# Interface mutations in an antibody Fv against a heavy-metal-associated domain

The target is a heavy-metal-associated domain-containing protein from Bacillaceae.

Target sequence: METRKISIVNLASQEDAEKVKQVLRDVWGIRGVDINVDKREAIVSFDAKAASFIDFQQAIADCGYQLENPEGDIKQDEF

Starting Fv, numbered sequentially along each chain: VH: QVQLVQSGAEVKKPGASVKVSCKASGYTLTSRIVHWVRQAPGQGLEWMGYITTSTGRTKYNEKFKGKATMTSDTSASTAYMELSSLRSDDTAVYYCARNRQDENYFAYWGQGTTVTVSS VL: DIVMTQSPSTLSASVGDRVTITCKASQSVDNYLAWYQQKPGKAPKLLISDATTLQSGVPSRFSGSGSGTEFTLTISSLQPDDFATYFCQQSADATITFGQGTKLEIK

Predicted complex (target, then binder):
């Protein structure tokens, strides 16, 4: 099991937090999600053999949120 | 609470295609991930892949790439699997299955769709 | 792919017997293992998750044990409703795989 932090530039509201949380919970291998709007962070715990950290980052980017300093080749629109 | 209802049995000739549907009824704490599992007559279970219905993201078992195509209609709470270029060894029961959120096990199963391929 | 091997393939037993079914993984799956029961013409039913966690509504005579590469499903006192085929399943890898099944038949 692995726990990682994702920084999200445009995470501004509790509505954003709920959307991001649900998007992350829809990635296969997820075991836990915690969202901190004030810090603009998501914490993911996941099965590292079944999923890659890239999968969680890409899921957030795919729903329109901008990642800060992502790891790997993440495709996202720039602000 | 969760029920997965699949489309009815199909009889097809070799070379045809078939599209199986899986509709979730009831609301639930299940994830948005739909897995497809096949079971040939008298055989065990074989995982085919999944689709995340909210985004359309897919992952296929390599054995079924090119054979199976998974799609979804989020507004209808329905996942689809199309099998192309059917052969007699595609005869099987095809199940959809879903996990509970944050779990990697199939807590919810459709009733299965029997696809029979014969000349 | 992680190969899951069940034994025995077929097991004959009587009501009241204690039954043990084993599942071996070709490499460690930690505790990411489930057991399913399947009756003829029906979808599989999840019995046990995470190797040992009994699902709600599943009788307490069912139990799971093991970790890593060897796992056991035990039925402490067999009942008529328990005659079925049982599958293990690993989810420790990107490709999900099942055991070949164990058919539990009435003696």
């Amino acid at each position: 099991m692995e726990t990682r932090k994702i920084s999200i530039v445009n995470l501004a509201s509790q509505e954003d937090a709920e959307k991001v949380k649900q998007v992350l919970r829809d990635v296969w291998g997820i075991r836990g999600v915690d969202i901190n709007v004030d810090k603009r962070e998501a914490i993911v715990s996941f099965d590292a053999k079944a999923a890659s950290f890239i999968d969680f980052q890409q899921a957030i980017a795919d729903c329109g949120y901008q990642l800060e300093n992502p790891e790997g080749d993440i495709k996202q629109d720039e602000f | 609470q969760v029920q997965l209802v699949q489309s009815g049995a199909e009889v097809k000739k070799p070379g045809a295609s078939v599209k199986v549907s899986c509709k979730a009824s009831g609301y639930t704490l299940t994830s948005r991930i739909v897995h497809w599992v096949r079971q040939a007559p008298g055989q065990g279970l074989e995982w085919m892949g999944y689709i995340t219905t909210s985004t359309g993201r897919t992952k296929y078992n390599e054995k079924f790439k090119g054979k199976a195509t998974m799609t979804s209609d989020t507004s209808a709470s329905t996942a689809y699997m199309e099998l192309s270029s059917l052969r007699s060894d595609d005869t099987a029961v095809y199940y959809c299955a879903r996990n509970r959120q944050d779990e990697n096990y199939f807590a919810y199963w459709g009733q299965g769709t029997t696809v029979t391929v014969s000349s | 792919d992680i190969v899951m091997t069940q034994s025995p393939s077929t097991l004959s037993a009587s009501v009241g017997d204690r039954v043990t079914i084993t599942c071996k993984a070709s490499q460690s799956v930690d505790n990411y293992l489930a057991w399913y029961q399947q009756k003829p013409g029906k979808a599989p039913k999840l019995l046990i998750s995470d190797a040992t966690t009994l699902q709600s509504g599943v009788p307490s005579r069912f139990s799971g044990s093991g970790s890593g590469t060897e796992f056991t499903l035990t039925i402490s006192s067999l009942q008529p409703d328990d005659f079925a085929t049982y599958f293990c399943q690993q989810s420790a890898d990107a490709t999900i795989t099942f055991g070949q099944g164990t058919k539990l038949e009435i003696k």

All structures and binding changes described here are computed predictions rather than measurements.

## Heavy-chain CDR3 beside target R25 and R31

The first mutation, H:Y105->F, renders the binder no more or less sticky toward the target in the prediction. (H: and L: mark the binder's heavy and light chains, and unprefixed residues belong to the target.) The tyrosine only grazes W28 and R31, and the phenylalanine grazes W28 alone, so the hydroxyl appears to contribute little. The starting design remains the current lead.

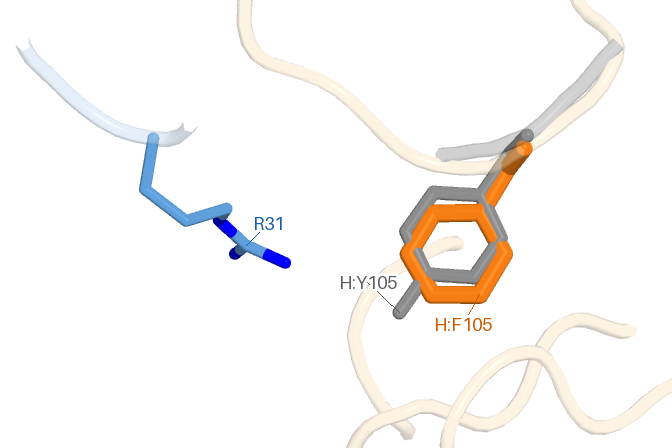
H:Y105->F is shown near R31, with the old side chain in gray, the new one in orange and the target residue in blue. The close-ups each come from a single predicted structure, whose polar contacts are dashed; the discussion ignores those that don't recur across predictions.

Binding is next evaluated for H:D102->S, which is predicted to hurt it. The aspartate forms a salt bridge with R25 and rests against R31. Serine lies against R25 and hydrogen-bonds to it, but cannot pair with its charge. The pose also shifts, breaking the hydrogen bonds from H:Q101 to R25 and from H:N104 to D47, along with the salt bridge from L:D50 to R31. A small neutral residue seems a poor substitute for an acid beside these arginines.

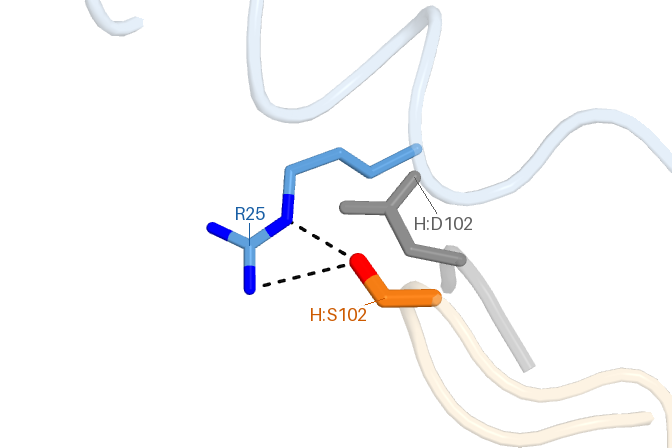
H:D102->S is shown with R25, with the old binder superimposed on the new pose.

## The pocket around target W28 and its rim

With H:H35->R and L:A92->Y in place, predicted binding is much weaker than for the current lead. In the lead, H:H35 sits against W28, while L:A92 only brushes K49 and A50. The variant cannot be placed reliably on the target, so its contacts are unknown. Either larger side chain could crowd the interface, and neither is kept.

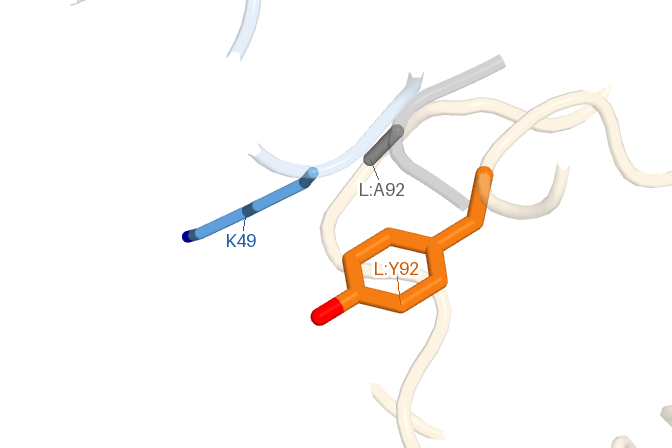
L:A92->Y is shown with K49.

Together, H:Y50->W and H:F106->V make the modelled binder less sticky. The new tryptophan lies against W28 as the tyrosine does, but valine loses the phenylalanine's marginal contact with that residue. Elsewhere, H:N104 gains a hydrogen bond to the G29 backbone and H:D102 no longer rests on R31. The reshaped pocket may fit W28 less well, although the two mutations cannot be judged separately.

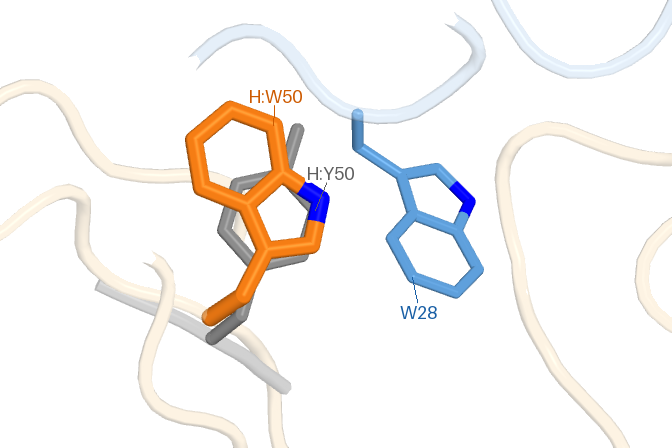
H:Y50->W is shown with W28.

The next variant pairs H:D102->Y with H:N104->L, which greatly helps predicted binding. Tyrosine gives up the salt bridge to R25 but spreads across R25, I30, R31, G32 and V33, and its backbone hydrogen-bonds to R31. Leucine keeps the asparagine's contact with W28 and trades a hydrogen bond to D47 for packing against G29, R31 and D47.

H:Q101 loses its hydrogen bond to Q22, and L:Y32 loses both its contact with R31 and its hydrogen bond to D47. Broader packing plausibly outweighs these losses, though this variant alone cannot divide the credit. It becomes the current lead, and both mutations are carried forward.

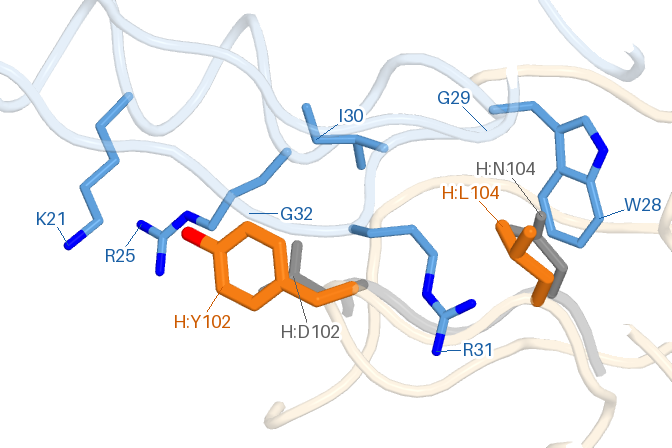
H:D102->Y and H:N104->L are shown with K21, R25 and the stretch from W28 to G32.

With H:H35->M in place, computed binding falls far below that of the new lead. Methionine still touches W28, while H:Y102 loses contact with V33 and L:D30 gains a salt bridge to K49. These changes do not readily explain so large a drop. The flat, polar histidine ring may shape the pocket in a way that a flexible chain cannot.

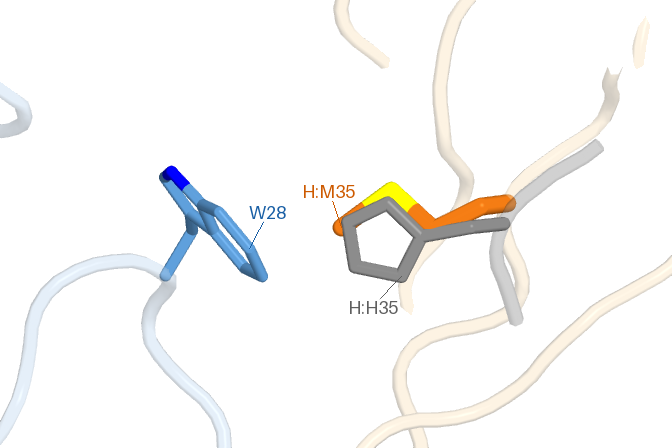
H:H35->M is shown with W28.

## The target surface from R25 to V33

H:Y102->E renders the binder stickier in the prediction. Glutamate gives up the tyrosine's contacts with I30 and V33, but still lies against R25, R31 and G32 and keeps the backbone hydrogen bond to R31. It also restores a salt bridge to R25, and H:Q101 regains its hydrogen bond to Q22. The likely advantage is a side chain that offers both a negative charge and enough length to pack. This variant becomes the current lead.

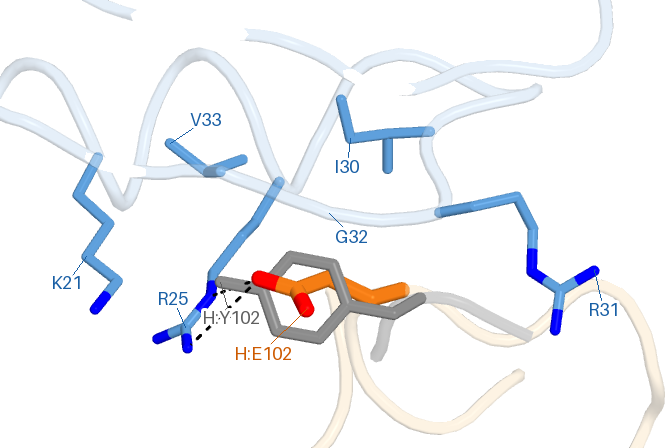
H:Y102->E is shown with K21, R25 and the stretch from I30 to V33.

Binding is evaluated for H:H35->A with H:T52->Q, a pair predicted to hurt it severely. Alanine makes no lasting contact with the target, removing the histidine's support for W28. Glutamine rests against D26 and V27 but lacks the threonine's hydrogen bond to the D26 backbone, and H:E102 loses contact with G32. New contacts from H:R57 to Q58, H:Q101 to D26 and H:F106 to W28 do not compensate. The result is consistent with a need for H:H35, although H:T52->Q may share the cost.

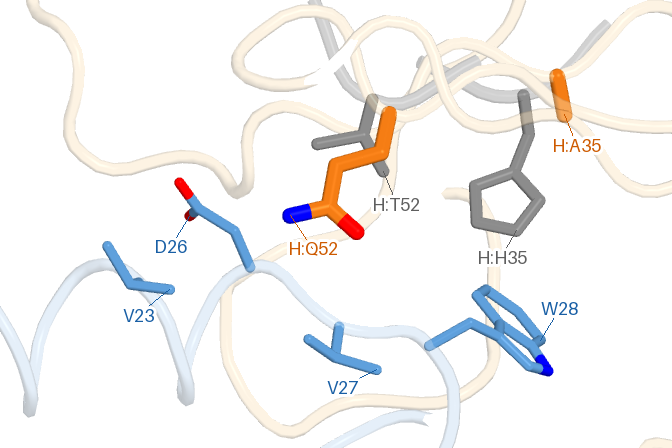
H:H35->A and H:T52->Q are shown with V23, D26, V27 and W28.

With H:Q101->D in place, binding is predicted to be stronger than for the current lead. Glutamine hydrogen-bonds to Q22 and R25 on the target helix, whereas aspartate forms a salt bridge with R25 while staying packed against it. H:S31 also gains a hydrogen bond to the R25 backbone, and H:T52 settles against D26. The gain could come from the added charge or from a closer fit along the helix. The mutation joins the lead.

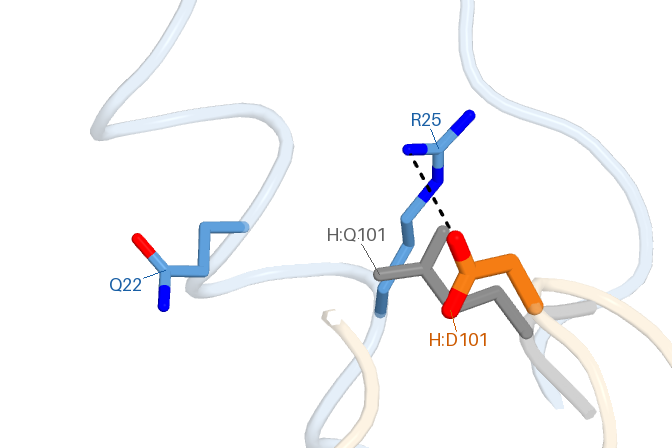
H:Q101->D is shown with Q22 and R25.

Combining H:L104->N with L:A92->S leaves the modelled binder far less sticky. Asparagine still touches W28 and G29, and it hydrogen-bonds to D47 and the G29 backbone, but the leucine's packing against R31 disappears. The backbone hydrogen bond from H:E102 to R31 is also lost, while L:Y32 regains its bond to D47. The serine, like the alanine it replaces, is only at the fringe of K49 and A50, so the contacts point tentatively to the heavy-chain mutation.

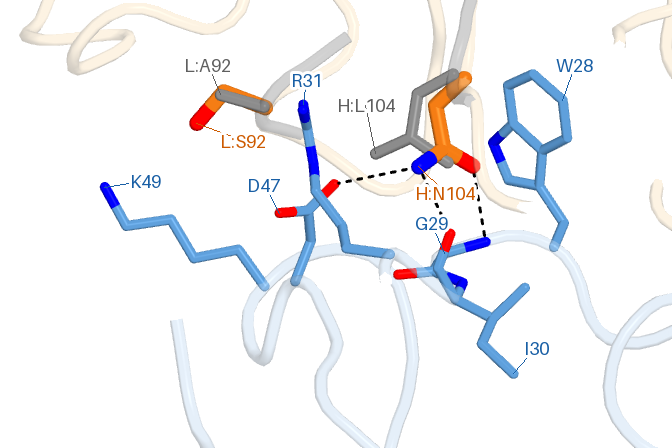
H:L104->N and L:A92->S are shown with W28, G29, I30, R31, D47 and K49.

The next variant carries H:D101->W, which neither helps nor hurts predicted binding. Tryptophan lies against R25 without a salt bridge, and H:S31 loses its hydrogen bond to the R25 backbone. Aromatic rings can pack favorably against arginine, which may offset these losses. A negative charge therefore seems optional here, but the lead keeps its aspartate.

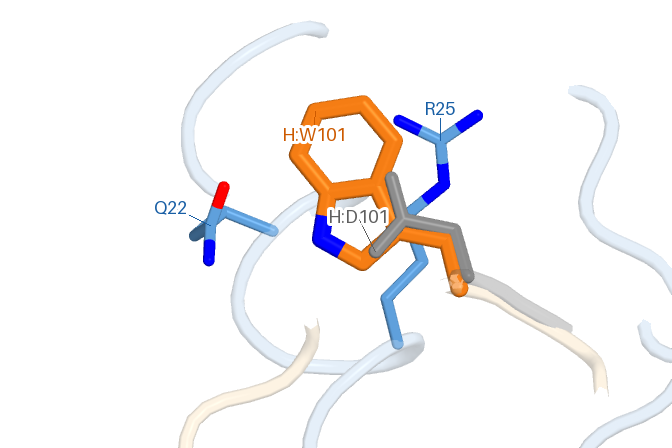
H:D101->W is shown with Q22 and R25.

With H:L104->N alone, computed binding is much weaker than for the current lead. Asparagine again touches W28 and G29 but not R31, and H:E102 again loses its backbone hydrogen bond to R31. New hydrogen bonds from the asparagine to the G29 backbone and from L:Y32 to D47 do not make up the difference.

This reversal is thus enough to cause a large loss without L:A92->S, and it suggests that leucine contributes to the earlier paired gain. Its nonpolar bulk probably fills the space between W28 and R31 and steadies the binder's loop.

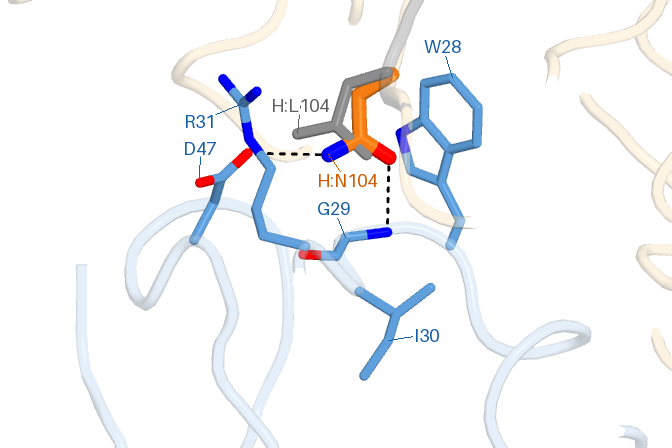
H:L104->N is shown with W28, G29, I30, R31 and D47.

## Light-chain CDR3 beside target W28 and K49

L:I96->V is predicted to make the binder less sticky. Isoleucine packs against W28, whereas valine, one carbon smaller, scarcely reaches it. The backbone hydrogen bond from L:S28 to K49 is also lost. Even a small gap in this wall of the pocket appears to carry a cost.

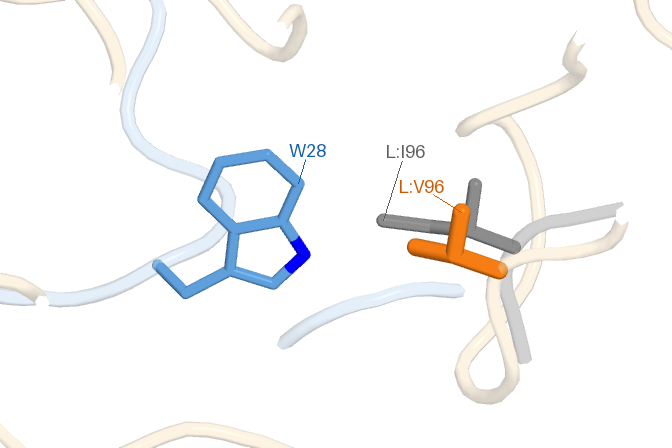
L:I96->V is shown with W28.

Binding is then evaluated for L:I96->P, which hurts it greatly in the prediction. Proline likewise makes only glancing contact with W28, and the backbone hydrogen bonds from L:S28 to K49 and from H:E102 to R31 both disappear. Beyond the lost packing, its constrained backbone may distort the loop, which could explain the larger penalty. The lead retains L:I96.

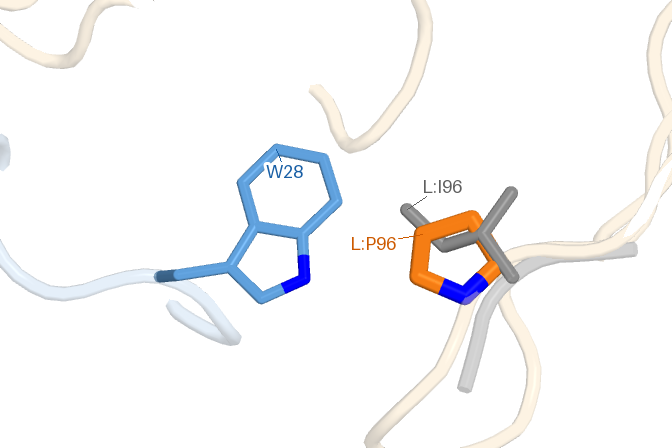
L:I96->P is shown with W28.

With L:D93->Y in place, expected binding is about the same as for the current lead. Aspartate only skims D47, K49 and A50, while tyrosine rests against K49. L:D30 gains a salt bridge to that lysine, but L:S28 and L:A94 lose their backbone hydrogen bonds to it. The exchanges appear to cancel, and the mutation is not carried forward.

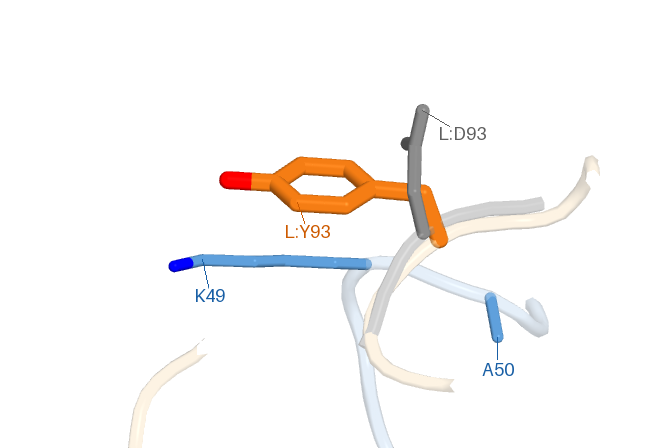
L:D93->Y is shown with K49 and A50.

## Heavy-chain CDR3 between the target helix and strand

H:E102->Q renders the modelled binder far less sticky. Glutamine preserves the packing against R31 and G32 and the backbone hydrogen bond to R31, and it adds hydrogen bonds to the G32 and V33 backbones. However, it loses both the packing and the salt bridge at R25, and H:S31 loses its bond to the R25 backbone. Because the two side chains are nearly the same size, the missing charge is the most likely cause.

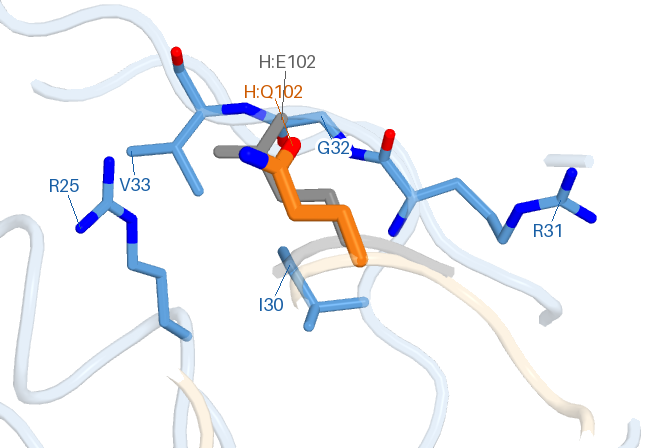
H:E102->Q is shown with R25, I30, R31, G32 and V33.

Binding is evaluated for H:E102->T, which is predicted to weaken it sharply. Threonine touches only I30, giving up the glutamate's contacts with R25, R31 and G32. H:D101 no longer packs against R25, nor H:L104 against R31, and H:S31 loses its bond to the R25 backbone. A new salt bridge from L:D30 to K49 does not compensate. This short, neutral side chain seems unable to link the helix and strand.

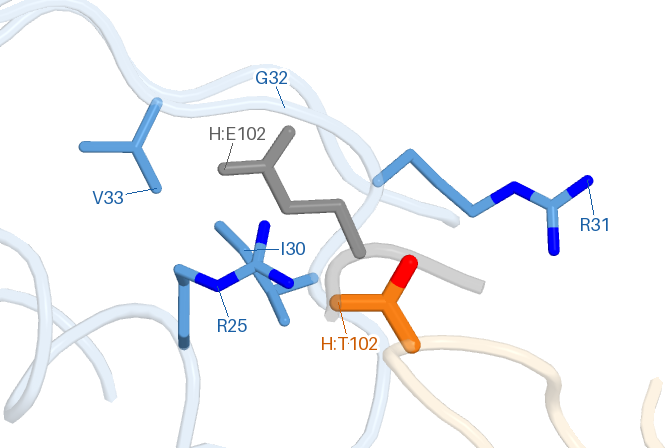
H:E102->T is shown with R25, I30, R31, G32 and V33.

## The interface as a whole

The best design overall carries H:Q101->D, H:D102->E and H:N104->L relative to the start. Its predicted binding is far stronger than that of the starting Fv, and its interface is modelled with confidence.

Final Fv: VH: QVQLVQSGAEVKKPGASVKVSCKASGYTLTSRIVHWVRQAPGQGLEWMGYITTSTGRTKYNEKFKGKATMTSDTSASTAYMELSSLRSDDTAVYYCARNRDEELYFAYWGQGTTVTVSS VL: DIVMTQSPSTLSASVGDRVTITCKASQSVDNYLAWYQQKPGKAPKLLISDATTLQSGVPSRFSGSGSGTEFTLTISSLQPDDFATYFCQQSADATITFGQGTKLEIK

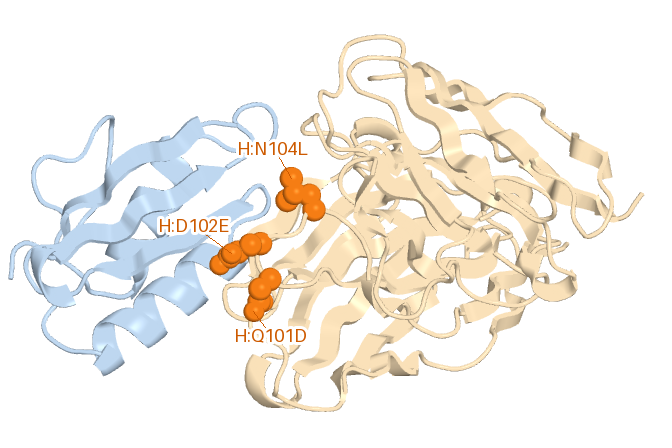
The whole final complex is shown with the target in pale blue, the binder in pale orange and the side chains that differ from the start as orange spheres.

The predictions favor a binder that closely encloses W28. H:I33, H:H35, H:Y50, H:N99, H:L104 and L:I96 line this pocket. Among the residues tried, it prefers histidine at H:35, leucine at H:104 and isoleucine at L:96.

They also favor acidic partners for the target's R25 and R31. Glutamate suits H:102, where it pairs with R25 while packing along R31 and G32, and L:D50 pairs with R31. H:101 is more permissive, with aspartate and tryptophan faring alike against R25. Around this core, H:R32, H:T52 and H:S54 engage D26, H:R57 pairs with D55, and the light-chain backbone holds K49, although none of these contacts is tested in isolation.

The changes predicted to be worth avoiding are replacing H:H35, shortening L:I96 or turning it into proline, returning H:L104 to asparagine, and exchanging the acid at H:102 for a neutral polar residue. In these models, extra hydrogen bonds do not make up for lost packing at W28 and R31, or for the lost salt bridge between H:102 and R25.